# An antibody Fv against a CheY-related receiver domain

The starting design is an antibody Fv that sits across a largely helical face, and a neighbouring strand, of its target, a bacterial response regulator receiver protein related to CheY.

Target sequence: MAKILLIDDSWLTRRGLSGMISSSGHEIVEAENGMDGIKKIQDECPDCIFLDLLMPEMDGYEVLEILKEKNIKIPVIVCSADIQNTAKSKCLKLGAFDFLNKPPMVEEVLQVLEKALQI

Starting design: VH: EVQLVESGGGLVQPGGSLRLSCVASGFTFSSYEMNWVRQAPGKGLEWLSYISKNGSDTYYADSVKGRFTISRDNAKNSMYLQMNSLRAEDTAVYYCVREGSGFIGNVYYAYFDSWGQGTLVTVSS VL: DIVMTQSPLSLPVTPGEPASISCRSSQSLLFDGLNYLDWYLQKPGQSPQLLIYLASKRFSGVPDRFSGSGSGTDFTLKISRVEAEDVGVYYCMQSYNGATFGQGTRLEIK

The two are predicted to dock like this:
């Protein structure tokens, strides 16, 4: 039983990911933007983060940079509509644990989450 | 049979407080997101608030944010709406609403598939 | 905020005739190939009930004389042949970001 933070500005994306993950019994916490996400990492101490790249004001790359700068070791799974290989490479270089294309298959989400939680 | 029964409505003065309850039966309450929707007399529907299955995430319409608090107790199959700083415009029938959901492929959707009978809140001096 | 606008606001109909209700959203409700627009009916003295979800899908138990169509910002609910039991107020609702209802369309038998 882990606490999973979803950082995405899309109401529908958060509901979808929550639906996929909650069937495994994990607790879900949500953030609507990058700033709210950073605050909730501090306040909620999640075990894993799902992170959108394409967000207004503070995008997912900036969130990854901040986490790296703050030496935060929580595994981050990027979930993005950007299908370009350069997006994946950039996220991995910034310290992301893995990268999923939107909309992800439920099996993909659960498999990468299991690996990120080392279970 | 799915049943949602609201209670706690009544007459209250402006600036007062009231706590609404919704008791659920006929389904696994903890498996569903829940909502509050209200309808002023002779007027349309207004969504007010959402609560996630385990209660960890809540959202509010701007009209009630900061004054109303949604909560749930899954052990009691119950949802609540704490209403503070009540105003005349809060006069309405308040509905407890269950959110059904699913996927088409990998794409999530949800809708309001069960509604209670409502409880009337009247804010008047 | 997403604004939902219905027309007409009042719709008198002769029994057996078709009816059509329009709903317009201030922004597109299309997300990943689905349109997040639902239709509800509130019969006199009753709570609302779901008719149509995702613009065109009938909820369980809803008669096939009800159909929904549209995409993006413009949506329509049609009743192929109005029956006396169809009297009530029809609401569209966006489920794209939270929830917002239209003003309602009162369907009456004339």
């Amino acid at each position: 039983m882990a606490k999973i933070l979803l950082i995405d500005d899309s109401w529908l994306t958060r509901r979808g990911l929550s639906g996929m993950i909650s069937s495994s019994g994990h607790e879900i916490v949500e953030a609507e933007n990058g700033m709210d996400g950073i605050k909730k990492i501090q306040d909620e101490c999640p075990d894993c983060i799902f992170l959108d790249l394409l967000m207004p004001e503070m995008d997912g790359y900036e969130v990854l940079e901040i986490l790296k700068e703050k030496n935060i070791k929580i595994p981050v799974i990027v979930c993005s509509a950007d299908i370009q290989n350069t997006a994946k490479s950039k996220c991995l270089k910034l310290g992301a644990f893995d990268f999923l294309n939107k909309p992800p298959m439920v099996e993909e989400v659960l498999q990468v989450l299991e690996k990120a939680l080392q279970i | 049979e799915v049943q949602l029964v609201e209670s706690g409505g009544g007459l209250v003065q402006p600036g007062g407080s009231l706590r609404l309850s919704c008791v659920a039966s006929g389904f696994t309450f903890s498996s569903y997101e829940m909502n509050w929707v209200r309808q002023a007399p002779g007027k349309g529907l207004e969504w007010l608030s959402y609560i996630s299955k385990n209660g960890s995430d809540t959202y509010y319409a701007d009209s009630v944010k900061g004054r109303f608090t949604i909560s749930r107790d899954n052990a009691k199959n119950s949802m609540y709406l704490q209403m503070n700083s009540l105003r005349a415009e809060d006069t309405a029938v308040y509905y407890c609403v269950r959110e059904g959901s699913g996927f088409i492929g990998n794409v999530y959707y949800a809708y309001f598939d069960s509604w209670g009978q409502g409880t009337l809140v009247t804010v008047s001096s | 905020d997403i604004v939902m606008t219905q027309s007409p606001l009042s719709l008198p109909v002769t029994p057996g005739e078709p009816a059509s209700i329009s709903c317009r959203s201030s922004q597109s409700l299309l997300f990943d190939g689905l349109n997040y627009l639902d239709w509800y009916l509130q019969k006199p003295g009753q709570s609302p009930q779901l008719l149509i979800y995702l613009a065109s899908k009938r909820f369980s138990g809803v008669p096939d004389r009800f159909s929904g169509s549209g995409s993006g910002t413009d949506f329509t609910l049609k009743i192929s042949r109005v029956e006396a039991e169809d009297v009530g107020v029809y609401y569209c609702m966006q489920s794209y970001n939270g929830a917002t209802f239209g003003q309602g369309t009162r369907l009456e038998i004339k």

Residues are numbered sequentially along each chain, not by an antibody numbering scheme. All structures and outcomes here are computed, with each mutation judged from a predicted interface and never measured.

In CDR-H2, heavy Y50 lies against target W11 and R15 and hydrogen-bonds to R15. Heavy S56 and D57 hydrogen-bond to the target strand at I28 and E30, while heavy Y59 reaches target W11, R14, E30 and E32. In CDR-H3, heavy F103 covers target G19 and M20, heavy Y108 rests on target R15 and G16, and heavy N106 meets the target's P103–M105 loop. Light F31 and Y36 both contact target L12.

## Step 1: Light Y36Q

What happens when light Y36, in CDR-L1, becomes glutamine?

The variant ranks lower than the starting design, which remains the current lead. Glutamine still contacts target L12, but a flexible, polar side chain is probably a poorer partner for leucine than a broad aromatic ring. Elsewhere, heavy Y59 loses its contact with target E32.

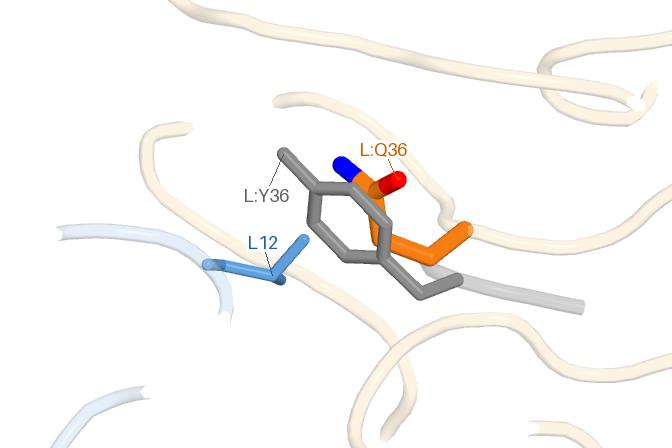
Light Y36Q beside target L12, with the old side chain in gray, the new one in orange and target residues in blue. Here and below, any dashes link polar atoms that lie close in one sampled model; some don't hold up in repeat predictions, and the text doesn't count them.

## Step 2: Heavy V107I

How does the design respond to isoleucine in place of heavy V107, in CDR-H3?

This mutation is predicted to boost binding, and the variant becomes the current lead. Valine makes no consistent contact with the target, whereas isoleucine reaches target P103. The extra carbon seems to bridge a small gap to the nonpolar proline ring while keeping valine's branched, hydrophobic character.

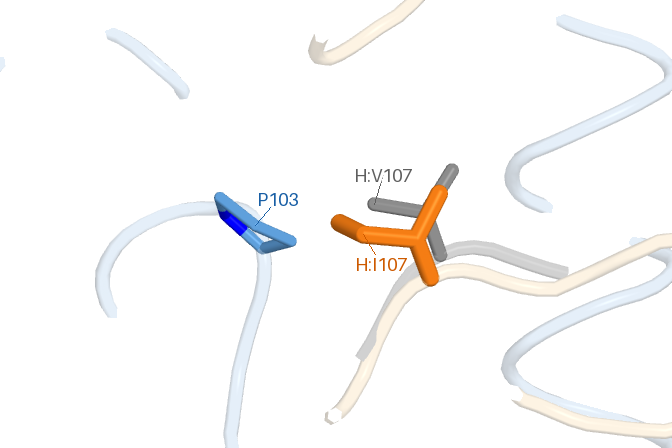
Heavy V107I and target P103.

## Step 3: Heavy Y108L

What does leucine do at the next CDR-H3 position, heavy Y108?

It is predicted to be severely damaging and is not kept. Tyrosine lies over target R15 and G16, where a flat ring can stack with arginine and approach the helix closely at glycine. Leucine is hydrophobic too, but presumably has the wrong shape. The variant cannot be placed reliably on the target, so its own contacts are unknown.

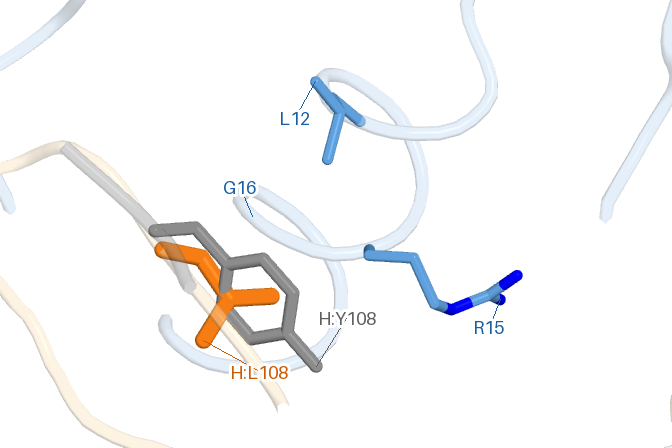
Heavy Y108L laid onto the earlier design's pose, with target L12, R15 and G16.

## Step 4: Light F31N

What follows from exchanging light F31, in CDR-L1, for asparagine?

The variant is predicted to bind much more weakly, so phenylalanine stays. The ring sits against target L12, which the small, polar asparagine only grazes. Heavy D57, Y59 and F103 also lose their contacts with target V29, E32 and G19, respectively. This spread suggests that covering L12 helps to seat the whole Fv.

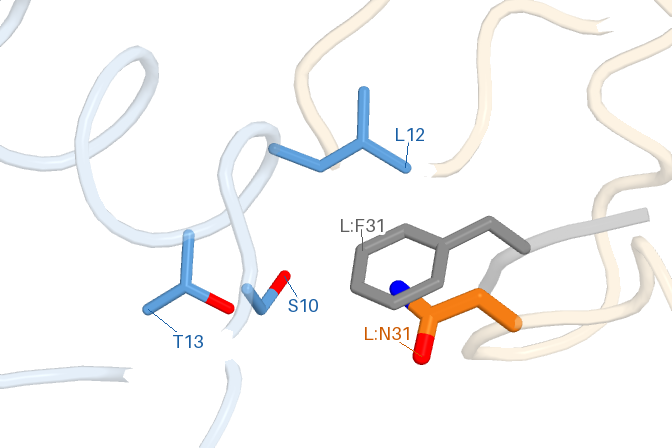
Light F31N with target S10, L12 and T13.

## Step 5: Heavy F103E

How does glutamate fare in place of heavy F103, in CDR-H3?

It ranks far lower than the current lead and is discarded. Phenylalanine covers target G16, G19 and M20, a patch of exposed helix backbone and nonpolar methionine. A carboxylate would probably pay to shed water there without finding a complementary charge. That reasoning rests on the old contacts, because the variant has no dependable predicted placement.

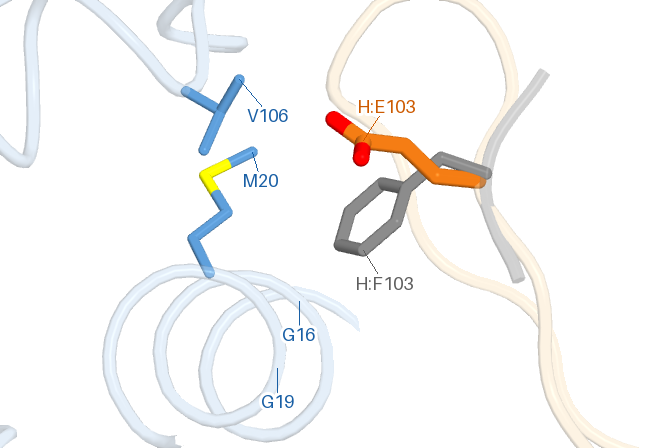
Heavy F103E laid onto the earlier design's pose, with target G16, G19, M20 and V106.

## Step 6: Heavy N106G

What is the effect of removing the side chain of heavy N106, in CDR-H3?

Glycine is predicted to diminish binding, and the current lead stands. Asparagine lies along target P103, P104 and M105 and hydrogen-bonds to the backbone of both prolines. Glycine only brushes these residues and target M20, and the contact between heavy Y59 and target E32 disappears. The lost hydrogen bonds are a likely cause, perhaps along with a more flexible CDR-H3.

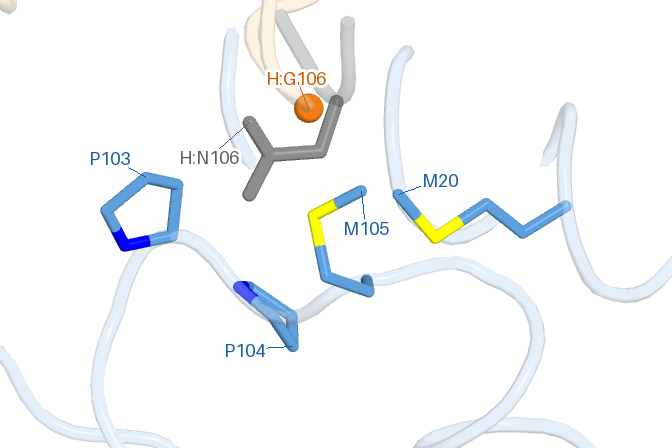
Heavy N106G with target M20, P103, P104 and M105.

## Step 7: Heavy Y108E

What if heavy Y108, next to target R15, is changed to glutamate?

The mutation is predicted to diminish binding sharply and is dropped. Glutamate could in principle pair with the arginine, yet the prediction finds no trustworthy arrangement for the complex. With leucine also faring badly here, the simplest inference is that the surface at target R15 and G16 favors tyrosine's ring over either charge or hydrophobicity alone.

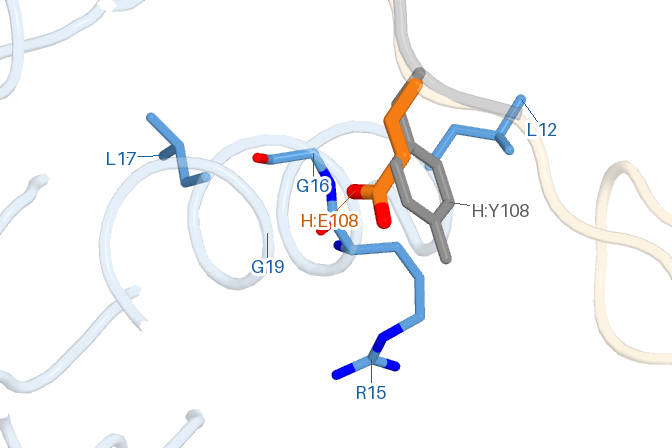
Heavy Y108E laid onto the earlier design's pose, with target L12, R15, G16, L17 and G19.

## Step 8: Heavy N54Y

What does a tyrosine do in place of heavy N54, in CDR-H2?

It is predicted to be tolerated, ranking about level with the current lead, and is not carried forward. Asparagine only skims target E27 and I28, and tyrosine makes similarly faint contact with target H26. The position appears to lie at the rim, where added bulk finds little to rest on.

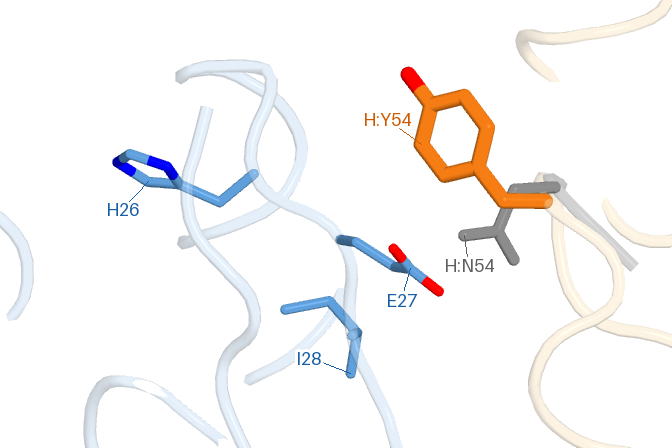
Heavy N54Y with target H26, E27 and I28.

## Step 9: Heavy D57N

What comes of turning heavy D57, in CDR-H2, into asparagine?

The variant is predicted to bind more tightly and takes over as the current lead. Aspartate contacts target V29 and E30 and hydrogen-bonds to the E30 backbone, but holds its negative charge close to that glutamate's own. Asparagine keeps those contacts, removes the charge and adds a hydrogen bond to the backbone of target I28. Both relief of repulsion and the new bond probably contribute. Light Y96 also gains contact with target L12.

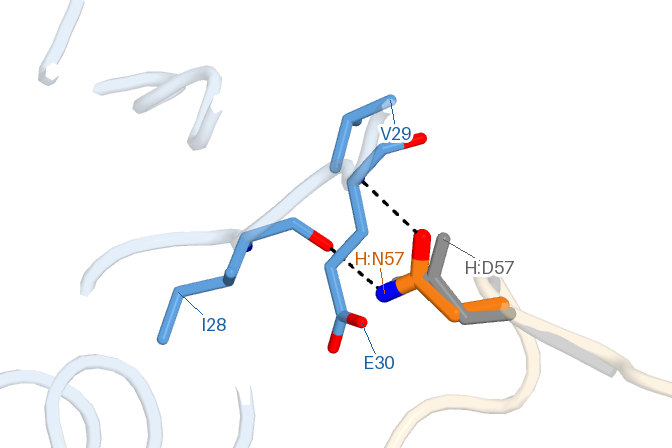
Heavy D57N with target I28, V29 and E30.

## Step 10: Heavy Y59I

How does the design take isoleucine at heavy Y59, also in CDR-H2?

It ranks much lower, so tyrosine is retained. Tyrosine lies against target W11 and E32 and hydrogen-bonds to target R14 and E30. Isoleucine preserves only the W11 contact, and light Y96 comes away from target L12. This site seems to need tyrosine's reach and polar tip as well as its nonpolar surface.

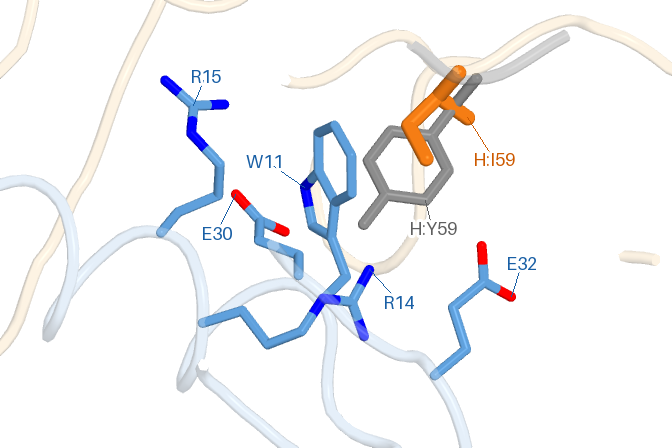
Heavy Y59I with target W11, R14, R15, E30 and E32.

## Step 11: Heavy E99S

What happens when heavy E99, at the base of CDR-H3, is shortened to serine?

This change is predicted to be damaging and is left behind. Both residues make only marginal contact with target R15, so direct contacts do not explain the result. Heavy Y59, heavy F103 and light Y96 lose touch with target E32, G19 and L12, respectively. Glutamate may support the loop's shape or attract the arginine from a distance.

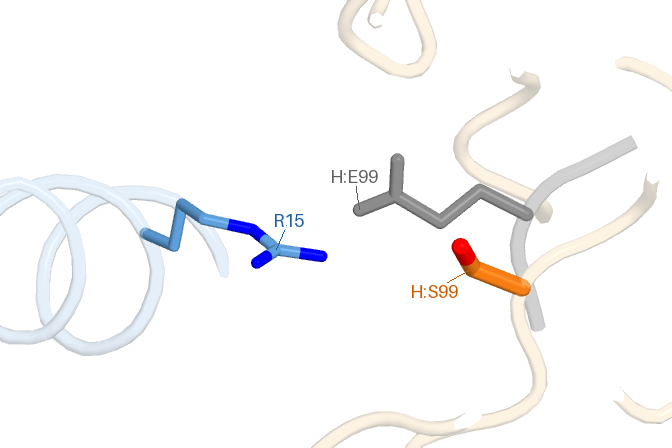
Heavy E99S and target R15.

## Step 12: Heavy N57H

How does histidine compare with the asparagine now at heavy position 57?

Histidine is predicted to bind more weakly, leaving asparagine in the current lead. It still contacts and hydrogen-bonds to target E30, but loses the V29 contact and the backbone bonds to I28 and E30. Avoiding a negative charge is apparently not enough, as the compact amide seems to fit the strand edge better than the bulkier ring.

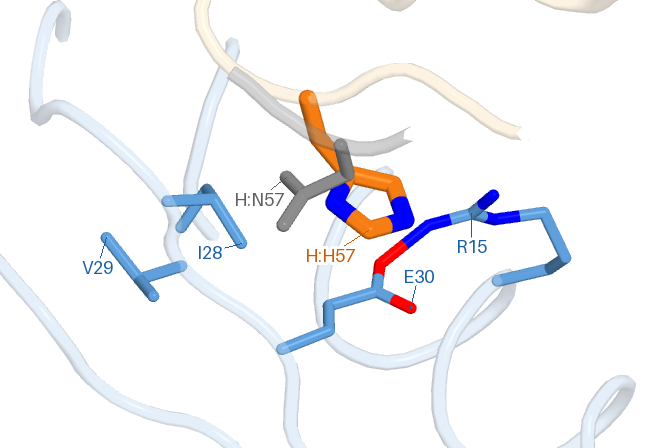
Heavy N57H with target R15, I28, V29 and E30.

## Step 13: Light G98K

What does introducing lysine at light G98, in CDR-L3, do?

It is predicted to be advantageous, and this variant is the new current lead. Glycine is scarcely in contact with target W11. Lysine lies against that tryptophan and forms a salt bridge with target E32. Either interaction could account for the gain, since lysine combines a nonpolar stem with a charged tip.

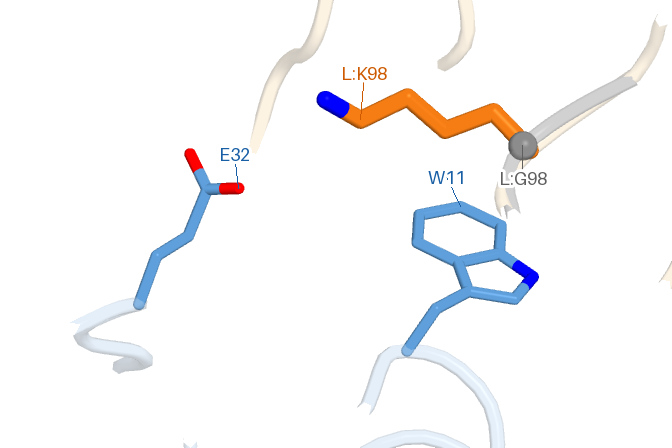
Light G98K with target W11 and E32.

## Step 14: Light K98F

What if that lysine, light K98, becomes phenylalanine?

The ranking is essentially unchanged, and the current lead keeps lysine. Phenylalanine maintains the contact with target W11 but cannot form the salt bridge to E32, and heavy S56 loses its hydrogen bond to the target I28 backbone. Covering W11 may be what matters most, or the ring may compensate for the missing bonds.

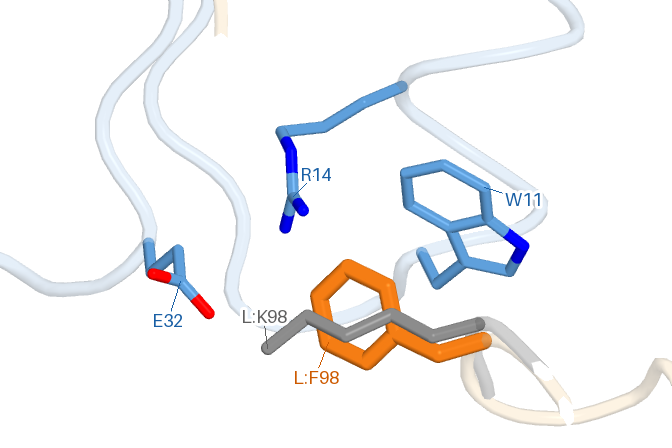
Light K98F with target W11, R14 and E32.

## What this target wants from a binder

The best design carries heavy D57N/V107I and light G98K. It ranks far higher than the start, and its interface is predicted with confidence.

Final design: VH: EVQLVESGGGLVQPGGSLRLSCVASGFTFSSYEMNWVRQAPGKGLEWLSYISKNGSNTYYADSVKGRFTISRDNAKNSMYLQMNSLRAEDTAVYYCVREGSGFIGNIYYAYFDSWGQGTLVTVSS VL: DIVMTQSPLSLPVTPGEPASISCRSSQSLLFDGLNYLDWYLQKPGQSPQLLIYLASKRFSGVPDRFSGSGSGTDFTLKISRVEAEDVGVYYCMQSYNKATFGQGTRLEIK

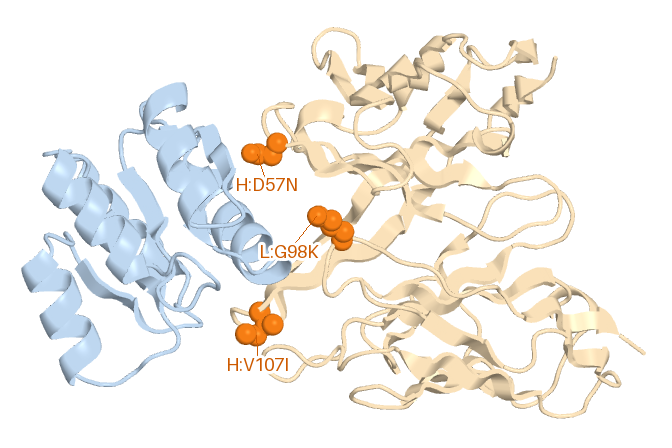
The whole final complex, with the target in pale blue, the binder in pale orange and side chains that differ from the start as orange spheres.

The predictions favor aromatic rings over the target's helix: heavy F103 on G16, G19 and M20, heavy Y108 on R15 and G16, and light F31 and Y36 on L12. Heavy Y59 adds hydrogen bonds to target R14 and E30. Heavy Y50 and S56 also remain in the interface, though neither was varied.

Exposed target backbone favors compact amides, with heavy N57 at I28 and E30 and heavy N106 at P103 and P104. Heavy position 107 prefers isoleucine, long enough to reach target P103. Light position 98 favors a side chain that covers target W11, whether lysine or phenylalanine. Heavy position 54 appears permissive.

The predictions argue against trading the tested aromatics for polar, acidic or aliphatic residues, placing aspartate or histidine at heavy position 57, and trimming heavy N106 or E99, even though E99 has little direct contact with the target.